# Designing a minibinder against a DUF4248 protein

The target is a DUF4248 domain-containing protein from Bacteroides stercorirosoris.

Target sequence: MLFHPFSMKKSELALLYFPESTPAVGTNRLMRWVHSCPPLMEELEAAGYHRSQKLLMSRQVSLIIRHLGDP

Starting minibinder sequence: QSPEEEREEKRIAKLWREVVERIKKEKAERGPGSLSEETRRLAREFMELARKQAEKSDADTAAVLMLLIKRVARLLSQ

Predicted starting complex, target first:
Amino acid sequence: MLFHPFSMKKSELALLYFPESTPAVGTNRLMRWVHSCPPLMEELEAAGYHRSQKLLMSRQVSLIIRHLGDP
Amino acid sequence: QSPEEEREEKRIAKLWREVVERIKKEKAERGPGSLSEETRRLAREFMELARKQAEKSDADTAAVLMLLIKRVARLLSQ
């Protein structure tokens, strides 16, 4: 069985950036930041990212942190 | 990667989610600075296990674990 790297929901990551928001509002806010950064989007898509995802793989989380800074 | 390592990573992830949920509930019910001793103990356990796991993980997983450690430490300090 393939080992799955540690992953995180988009809403979980969003609440790290926006701890005062609801999961839905925080997720929309985070994704607006992400979508407004074309170099990040290029790297995310190369790493297998799809907008319909609920879970982010560890590489995708790492890429987001790299471009947007620590929460 | 061994089945034991996979189980440990799942355990660490589960512990993180439990710690965060406990902190949110206790602060909402009791106010800031009122975390139970058990919640503080679980948070410290999580941070120690996560740090050890980060040392033997790839760079992407390590970055995620360090992010979670920093967040839990911040929540404890409030």
């Amino acid at each position: 069985m393939l080992f799955h790297p540690f992953s995180m929901k988009k809403s979980e990551l969003a609440l790290l950036y926006f701890p005062e928001s609801t999961p839905a509002v925080g997720t929309n806010r985070l994704m607006r930041w992400v979508h407004s950064c074309p170099p990040l989007m290029e790297e995310l898509e190369a790493a297998g990212y799809h907008r319909s995802q609920k879970l982010l793989m560890s590489r995708q989380v790492s890429l987001i942190i790299r471009h947007l800074g620590d929460p | 990667q061994s089945p034991e390592e996979e189980r440990e990573e799942k355990r660490i992830a589960k512990l993180w989610r439990e710690v965060v949920e406990r902190i949110k509930k206790e602060k909402a019910e009791r106010g800031p600075g009122s975390l139970s001793e058990e919640t503080r103990r679980l948070a410290r356990e999580f941070m120690e296990l996560a740090r050890k796991q980060a040392e033997k993980s790839d760079a992407d997983t390590a970055a995620v674990l360090m992010l979670l450690i920093k967040r839990v430490a911040r929540l404890l300090s409030q």

Every structure and outcome here is a computer's prediction about the interface, not a laboratory measurement.

## The third helix and its neighbors

What happens with methionine in place of Asp60? This aspartate, on the binder's third helix, lies against the target's Ser58, forms a salt bridge with Arg59 and hydrogen-bonds to Ser62. Predicted binding is weaker, so the starting design remains the reference, the best design so far. The variant has no reliable pose, but methionine's inability to form that salt bridge is a likely cause.

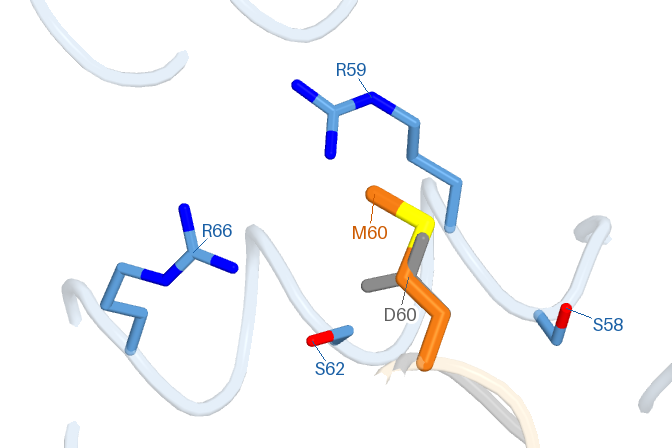
Methionine (orange) in place of Asp60 (gray), overlaid on the earlier pose, with the target's Ser58, Arg59 and Ser62 in blue. Here and below, any dashes link polar atoms that lie close in one sampled model; a bond that most other predictions lack is treated as absent in the text.

How about alanine in place of Val64, which sits one turn along and packs against the target's Phe6, Ser58 and Val61? The mutation is computed to be unfavorable. No dependable pose emerges; a lone methyl group probably leaves this largely nonpolar spot underfilled.

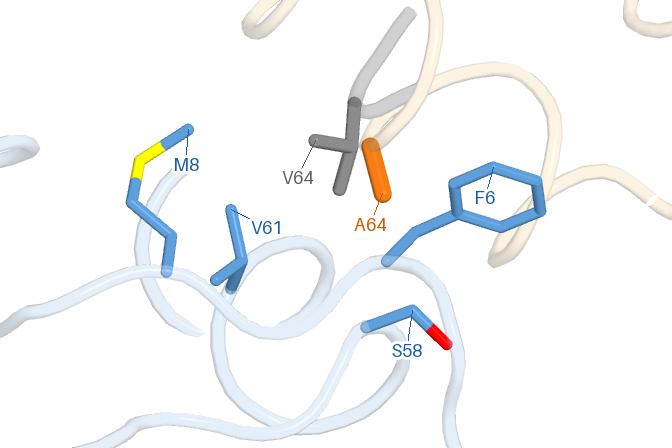
Alanine in place of Val64, near the target's Phe6, Ser58 and Val61.

On the first helix, what comes of methionine in place of Glu9, leucine in place of Ala13 and histidine in place of Arg17? Glu9 grazes the target's Phe3, His4 and Phe6, Ala13 rests on Phe6, and Arg17 forms a salt bridge with Glu12. The trio scores about level with the reference and is not kept. The pose shifts: Met9 and Leu13 pack on the target's Phe6, and His17 hydrogen-bonds to Glu12, but the binder's Leu68 loses Phe6 and Met8. Gains and losses may cancel.

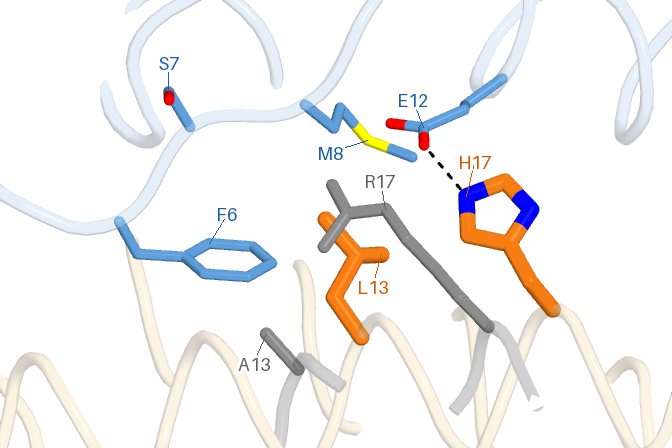
Leucine in place of Ala13 and histidine in place of Arg17, near the target's Phe6 and Glu12.

Suppose we put histidine in place of Trp16 and glutamate in place of Leu67? The tryptophan leans on the target's Glu12, and the leucine on its Leu16, Ile65 and Pro71. Together the mutations are expected to hurt. The pose is uncertain, and either a smaller ring or a charge on a greasy patch could be responsible.

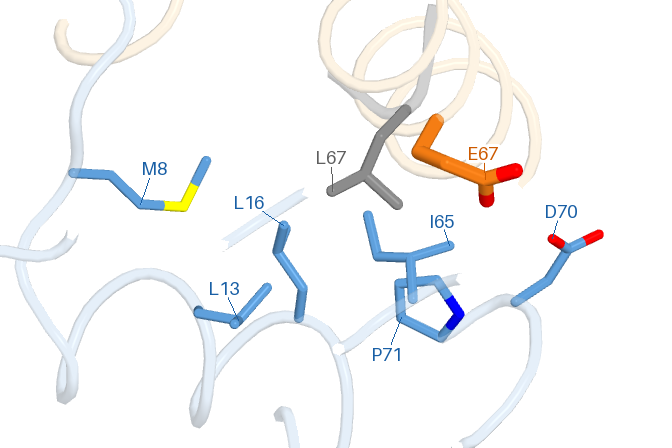
Glutamate in place of Leu67, near the target's Leu16, Ile65 and Pro71.

What about leucine in place of Glu6, arginine in place of Glu9 and histidine in place of Val64? Glu6 has no steady partner, Glu9 only brushes the target, and Val64 meets its Phe6, Ser58 and Val61. This round scores below the reference, with no trustworthy pose. A polar ring may fit valine's space poorly, though the other mutations could contribute.

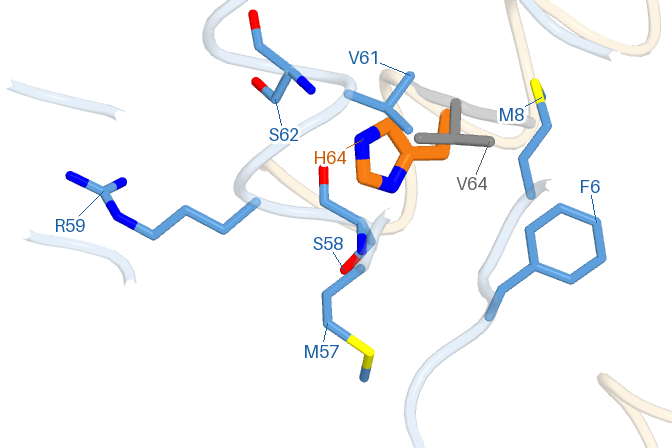
Histidine in place of Val64, overlaid on the earlier pose near the target's Phe6, Ser58 and Val61.

How does the binder fare with aspartate in place of Glu5, arginine in place of Leu67 and glutamate in place of Arg74? Glu5 makes no lasting contact, Leu67 covers the target's Leu16, Ile65 and Pro71, and Arg74 skims Pro71. Predicted binding is weaker, and the binder cannot be placed with confidence. A charge at position 67 is again a suspect, this time a positive one.

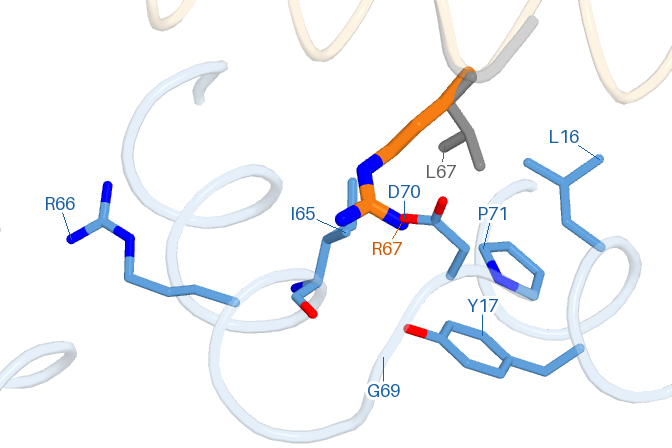
Arginine in place of Leu67, overlaid on the earlier pose near the target's Leu16, Ile65 and Pro71.

What follows from threonine in place of Lys24, valine in place of Leu67 and glutamine in place of Leu68? Lys24 just reaches the target's Leu15, Leu67 sits on the patch around Ile65, and Leu68 packs against Phe6 and Met8. Predicted binding is about unchanged, and the reference stays. With no reliable pose, contacts cannot explain the tie, which is only weak evidence that the two leucines are replaceable.

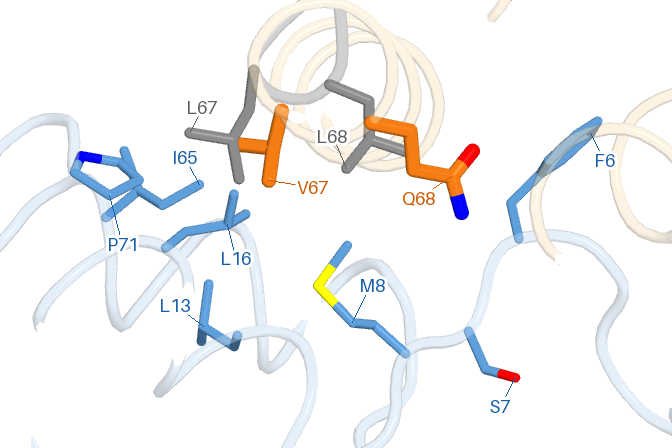
Valine in place of Leu67 and glutamine in place of Leu68, near the target's Phe6, Met8, Leu16 and Ile65.

And glutamine in place of Glu5, aspartate in place of Glu6 and glutamate in place of Leu67? Of the old residues, only the leucine holds the target steadily, at Leu16, Ile65 and Pro71. The combination is computed to be unfavorable, and its pose is unresolved. All three variants with a charge at position 67 fall behind, which suggests that the patch prefers an uncharged partner, although none tests this alone.

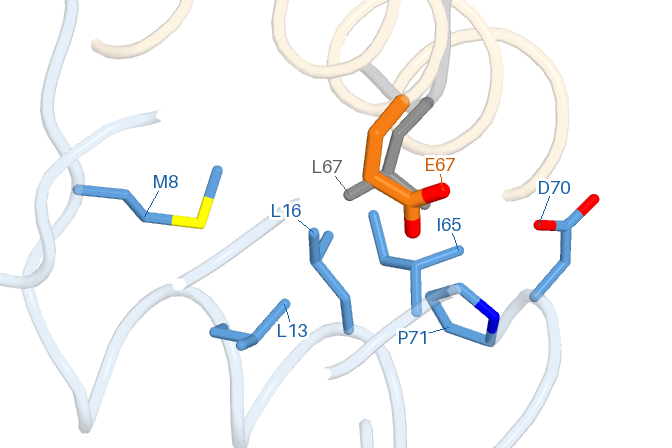
Glutamate in place of Leu67, overlaid on the earlier pose near the target's Leu16, Ile65 and Pro71.

Where do we land with valine in place of Glu5, isoleucine in place of Val64 and asparagine in place of Leu68? Glu5 has no regular contact, while Val64 and Leu68 share the target's Phe6. The variant scores below the reference and yields no firm pose. Isoleucine may crowd its site, or asparagine may be too short and polar for the target's Phe6 and Met8.

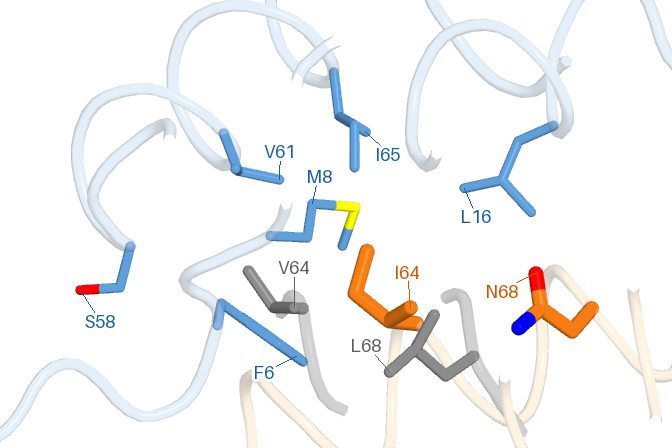
Isoleucine in place of Val64 and asparagine in place of Leu68, near the target's Phe6, Met8 and Val61.

## Around the target's Arg59 and Phe6

What does glutamate in place of Asp60 do, given the aspartate's bonds to the target's Arg59 and Ser62? It is expected to hurt, even though the charge is preserved. No convincing pose is found, but one extra methylene plausibly carries the carboxylate out of position.

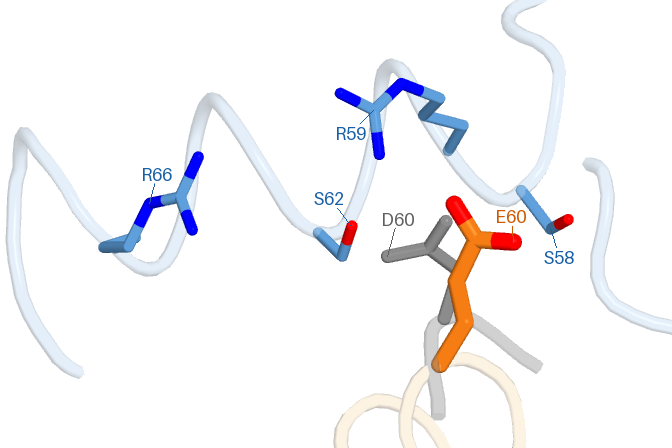
Glutamate in place of Asp60, near the target's Ser58, Arg59 and Ser62.

Then how does alanine in place of Asp60 compare, at the same site by the target's Ser58, Arg59 and Ser62? Predicted binding is again weaker than the reference's, with the pose in doubt. Alanine is unlikely to crowd anything, so the missing polar bonds are the probable cost.

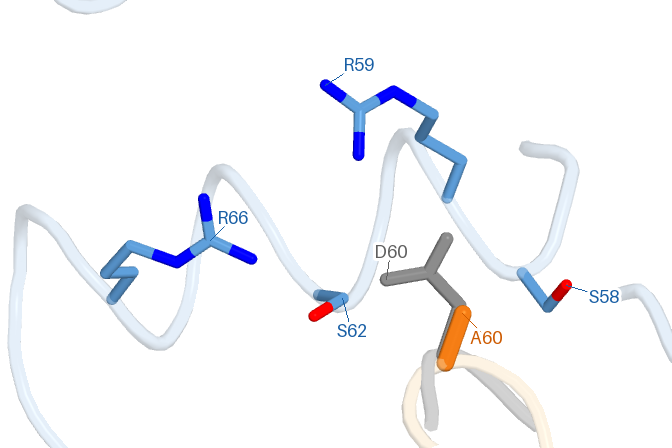
Alanine in place of Asp60, overlaid on the earlier pose near the target's Ser58, Arg59 and Ser62.

What if we combine leucine in place of Ala13, glutamate in place of Asp60 and glutamate in place of Val64? Ala13 and Val64 both touch the target's Phe6, and Asp60 pairs with its Arg59. The set is computed to be unfavorable and has no settled pose. Glu60 already fares poorly alone, and a charge beside the target's Val61 may add to the trouble.

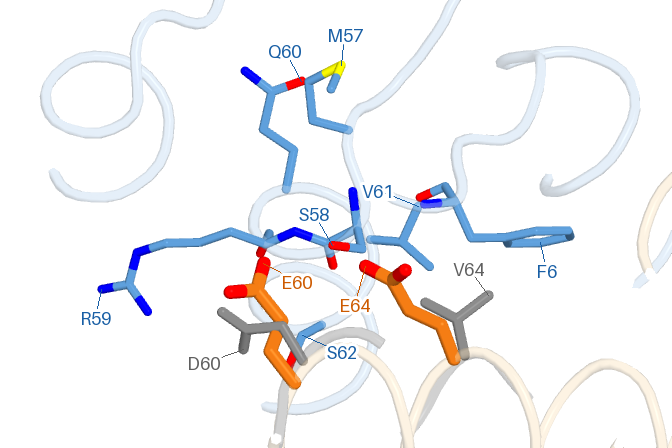
Glutamates in place of Asp60 and Val64, overlaid on the earlier pose near the target's Phe6, Arg59 and Val61.

How about tyrosine in place of Glu9 with isoleucine in place of Leu68? The glutamate brushes the target's Phe3, His4 and Phe6, and the leucine lies on Phe6 and Met8. Predicted binding is much stronger, and this design becomes the reference. Tyr9 only grazes the target's His4 and Phe6, Ile68 keeps Phe6, and the binder's Trp16 gains Met8. Nonpolar packing may be better arranged, but these modest changes do not explain so large a gain, and neither mutation can take sole credit.

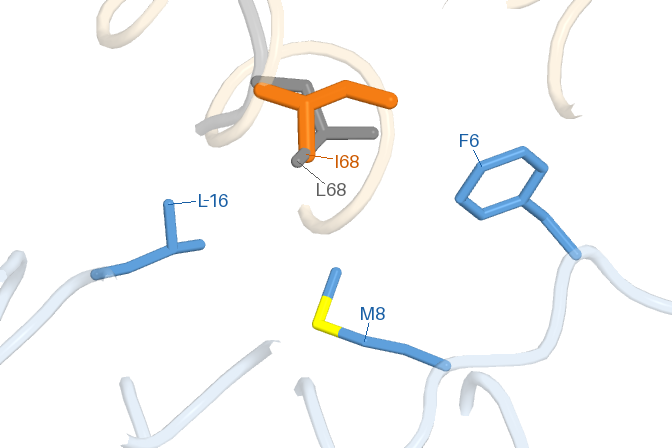
Isoleucine in place of Leu68, near the target's Phe6, Met8 and Leu16.

## The binder's N-terminus and polar contacts

On this new reference, what comes of tyrosine in place of Gln1 and glutamate in place of Asp60? Gln1 rests on the target's Phe3, while Asp60 now forms salt bridges with both Arg59 and Arg66 and still bonds to Ser62. The pair scores far below the reference, without a credible pose. Given its earlier showing, Glu60 is the likelier cause.

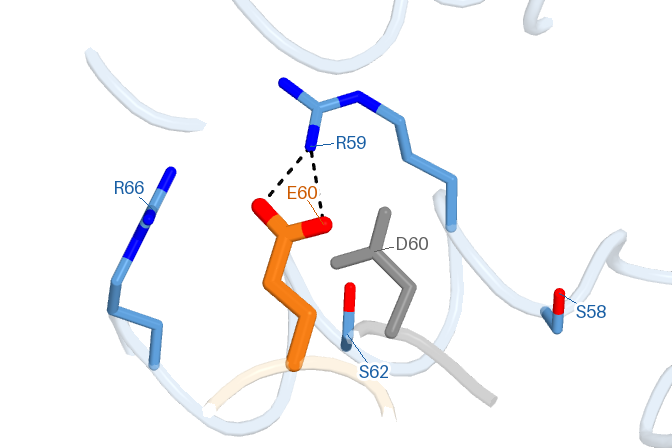
Glutamate in place of Asp60, near the target's Arg59, Ser62 and Arg66.

What about valine in place of Asp60 and glutamine in place of Lys70? The aspartate pairs with the target's Arg59 and Arg66, and the lysine with its Asp70. These mutations are expected to hurt badly. The pose is unreliable, but neither new residue can form a salt bridge, so two charged anchors are presumably lost.

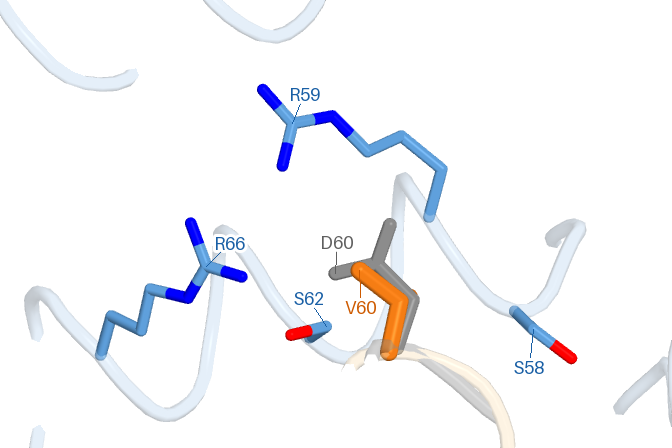
Valine in place of Asp60, overlaid on the earlier pose near the target's Arg59, Ser62 and Arg66.

What happens with serine in place of Gln1, the terminal loop residue lying on the target's Phe3? Predicted binding hardly moves, and the reference stands. Serine makes only glancing contact with Phe3, so that packing seems to contribute little.

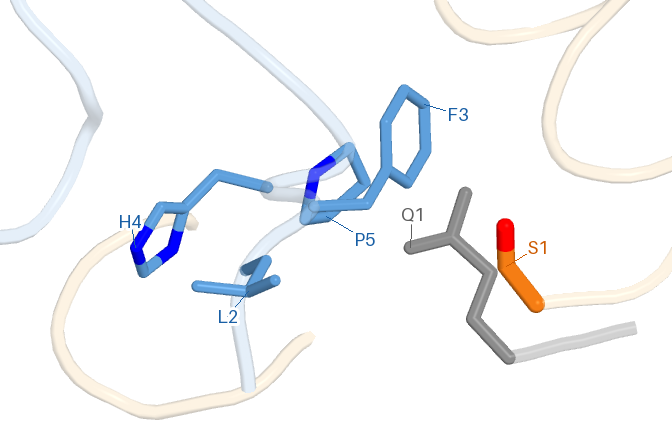
Serine in place of Gln1, near the target's Phe3, His4 and Pro5.

And glutamine in place of Arg71, a third-helix residue lying across the target's Leu16 and Pro19? The mutation is computed to be favorable and joins the reference. Gln71 keeps the target's Leu16 but not Pro19, and the binder's Gln1 leaves Phe3. Lost contacts do not explain a gain; perhaps a shorter, neutral side chain is easier to accommodate beside a leucine.

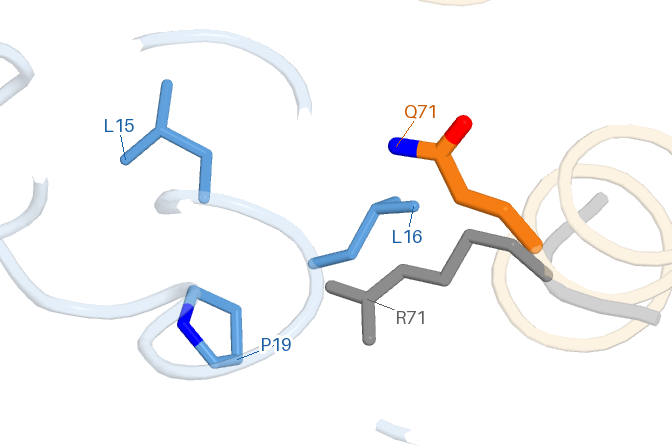
Glutamine in place of Arg71, near the target's Leu15, Leu16 and Pro19.

What results from serine in place of Asp60 and serine in place of Gln71? The aspartate binds the target's Arg59 and Ser62, and the glutamine touches its Leu16. Predicted binding is far weaker, and no clear pose forms. Serine can hydrogen-bond but has no charge to offer Arg59, and the shorter residue at position 71 may also matter.

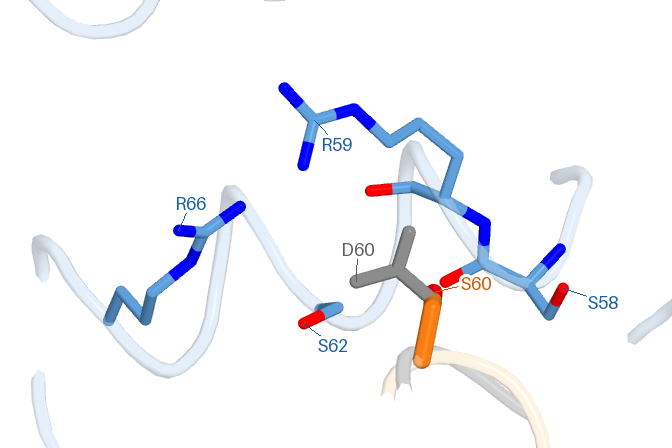
Serine in place of Asp60, overlaid on the earlier pose near the target's Ser58, Arg59 and Ser62.

## The target's N-terminal loop and strand

How does the design respond to leucine in place of Glu5, leucine in place of Ala13 and methionine in place of Ser57? Ala13 sits on the target's Phe6, while Glu5 and the loop residue Ser57 have no steady partners. The variant scores above the reference and replaces it.

The pose shifts, with Met57 packing on the target's Phe6, Leu5 brushing that ring and Leu13 grazing Ser7. The binder's Glu6 now meets the target's Pro5 and Phe6, and Tyr9 hydrogen-bonds to the backbone of Ser7, while the binder's Val64, Leu65 and Ile68 give up Phe6. This new seating of the target's loop may account for the gain, which cannot be assigned to one mutation.

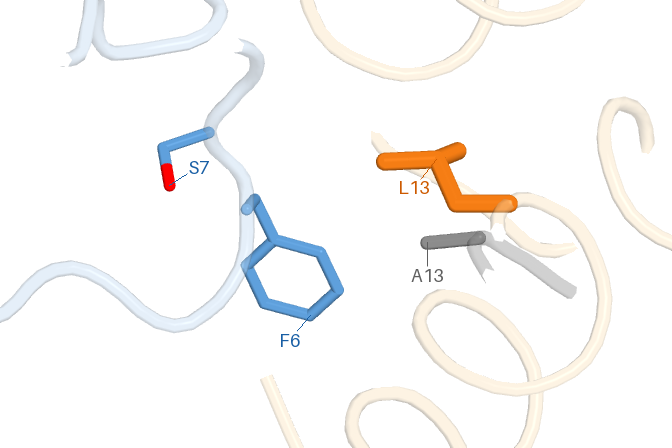
Leucine in place of Ala13, near the target's Phe6 and Ser7.

## What the target wants from a binder

The best design overall carries Leu5, Tyr9, Leu13, Met57, Ile68 and Gln71. It scores far above the starting design, and its interface is predicted with confidence.

Final sequence: QSPELEREYKRILKLWREVVERIKKEKAERGPGSLSEETRRLAREFMELARKQAEKMDADTAAVLMLIIKQVARLLSQ

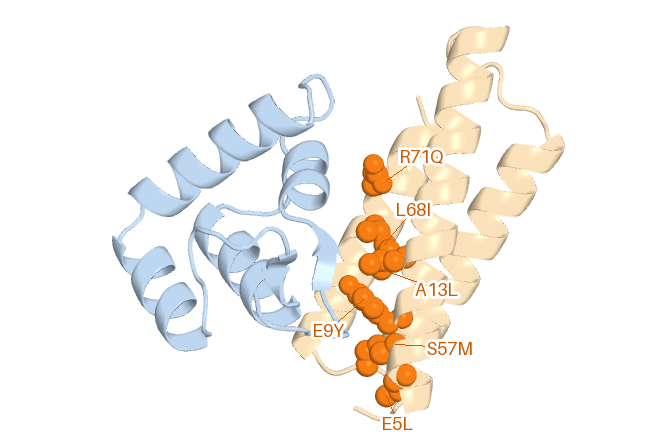
The final complex, with the target in pale blue, the binder in pale orange and side chains that differ from the start as orange spheres.

The predictions most clearly favor aspartate at binder position 60, facing the target's Arg59 and Ser62. Both charge and length appear to count, since even glutamate falls short. They also favor valine at position 64, against the target's Met8, Ser58 and Val61, though only alanine is tested there alone. Leu67 suits the nonpolar patch formed by the target's Leu16, Ile65 and Pro71, and glutamine is preferred to arginine at position 71.

Around the target's Phe6, the favored design places the binder's Tyr9, Met57 and Thr61, with the tyrosine also bonding to the target's backbone. Tyr9 and Met57 arrive with other mutations, so their individual worth is uncertain. The binder's Trp16 covers the target's Met8 and Glu12, while Arg17 and Lys70 form salt bridges with the target's Glu12 and Asp70; none of these three is varied alone.

The predictions argue against replacing Asp60 or shrinking Val64 and, less directly, against putting a charge at position 64 or 67.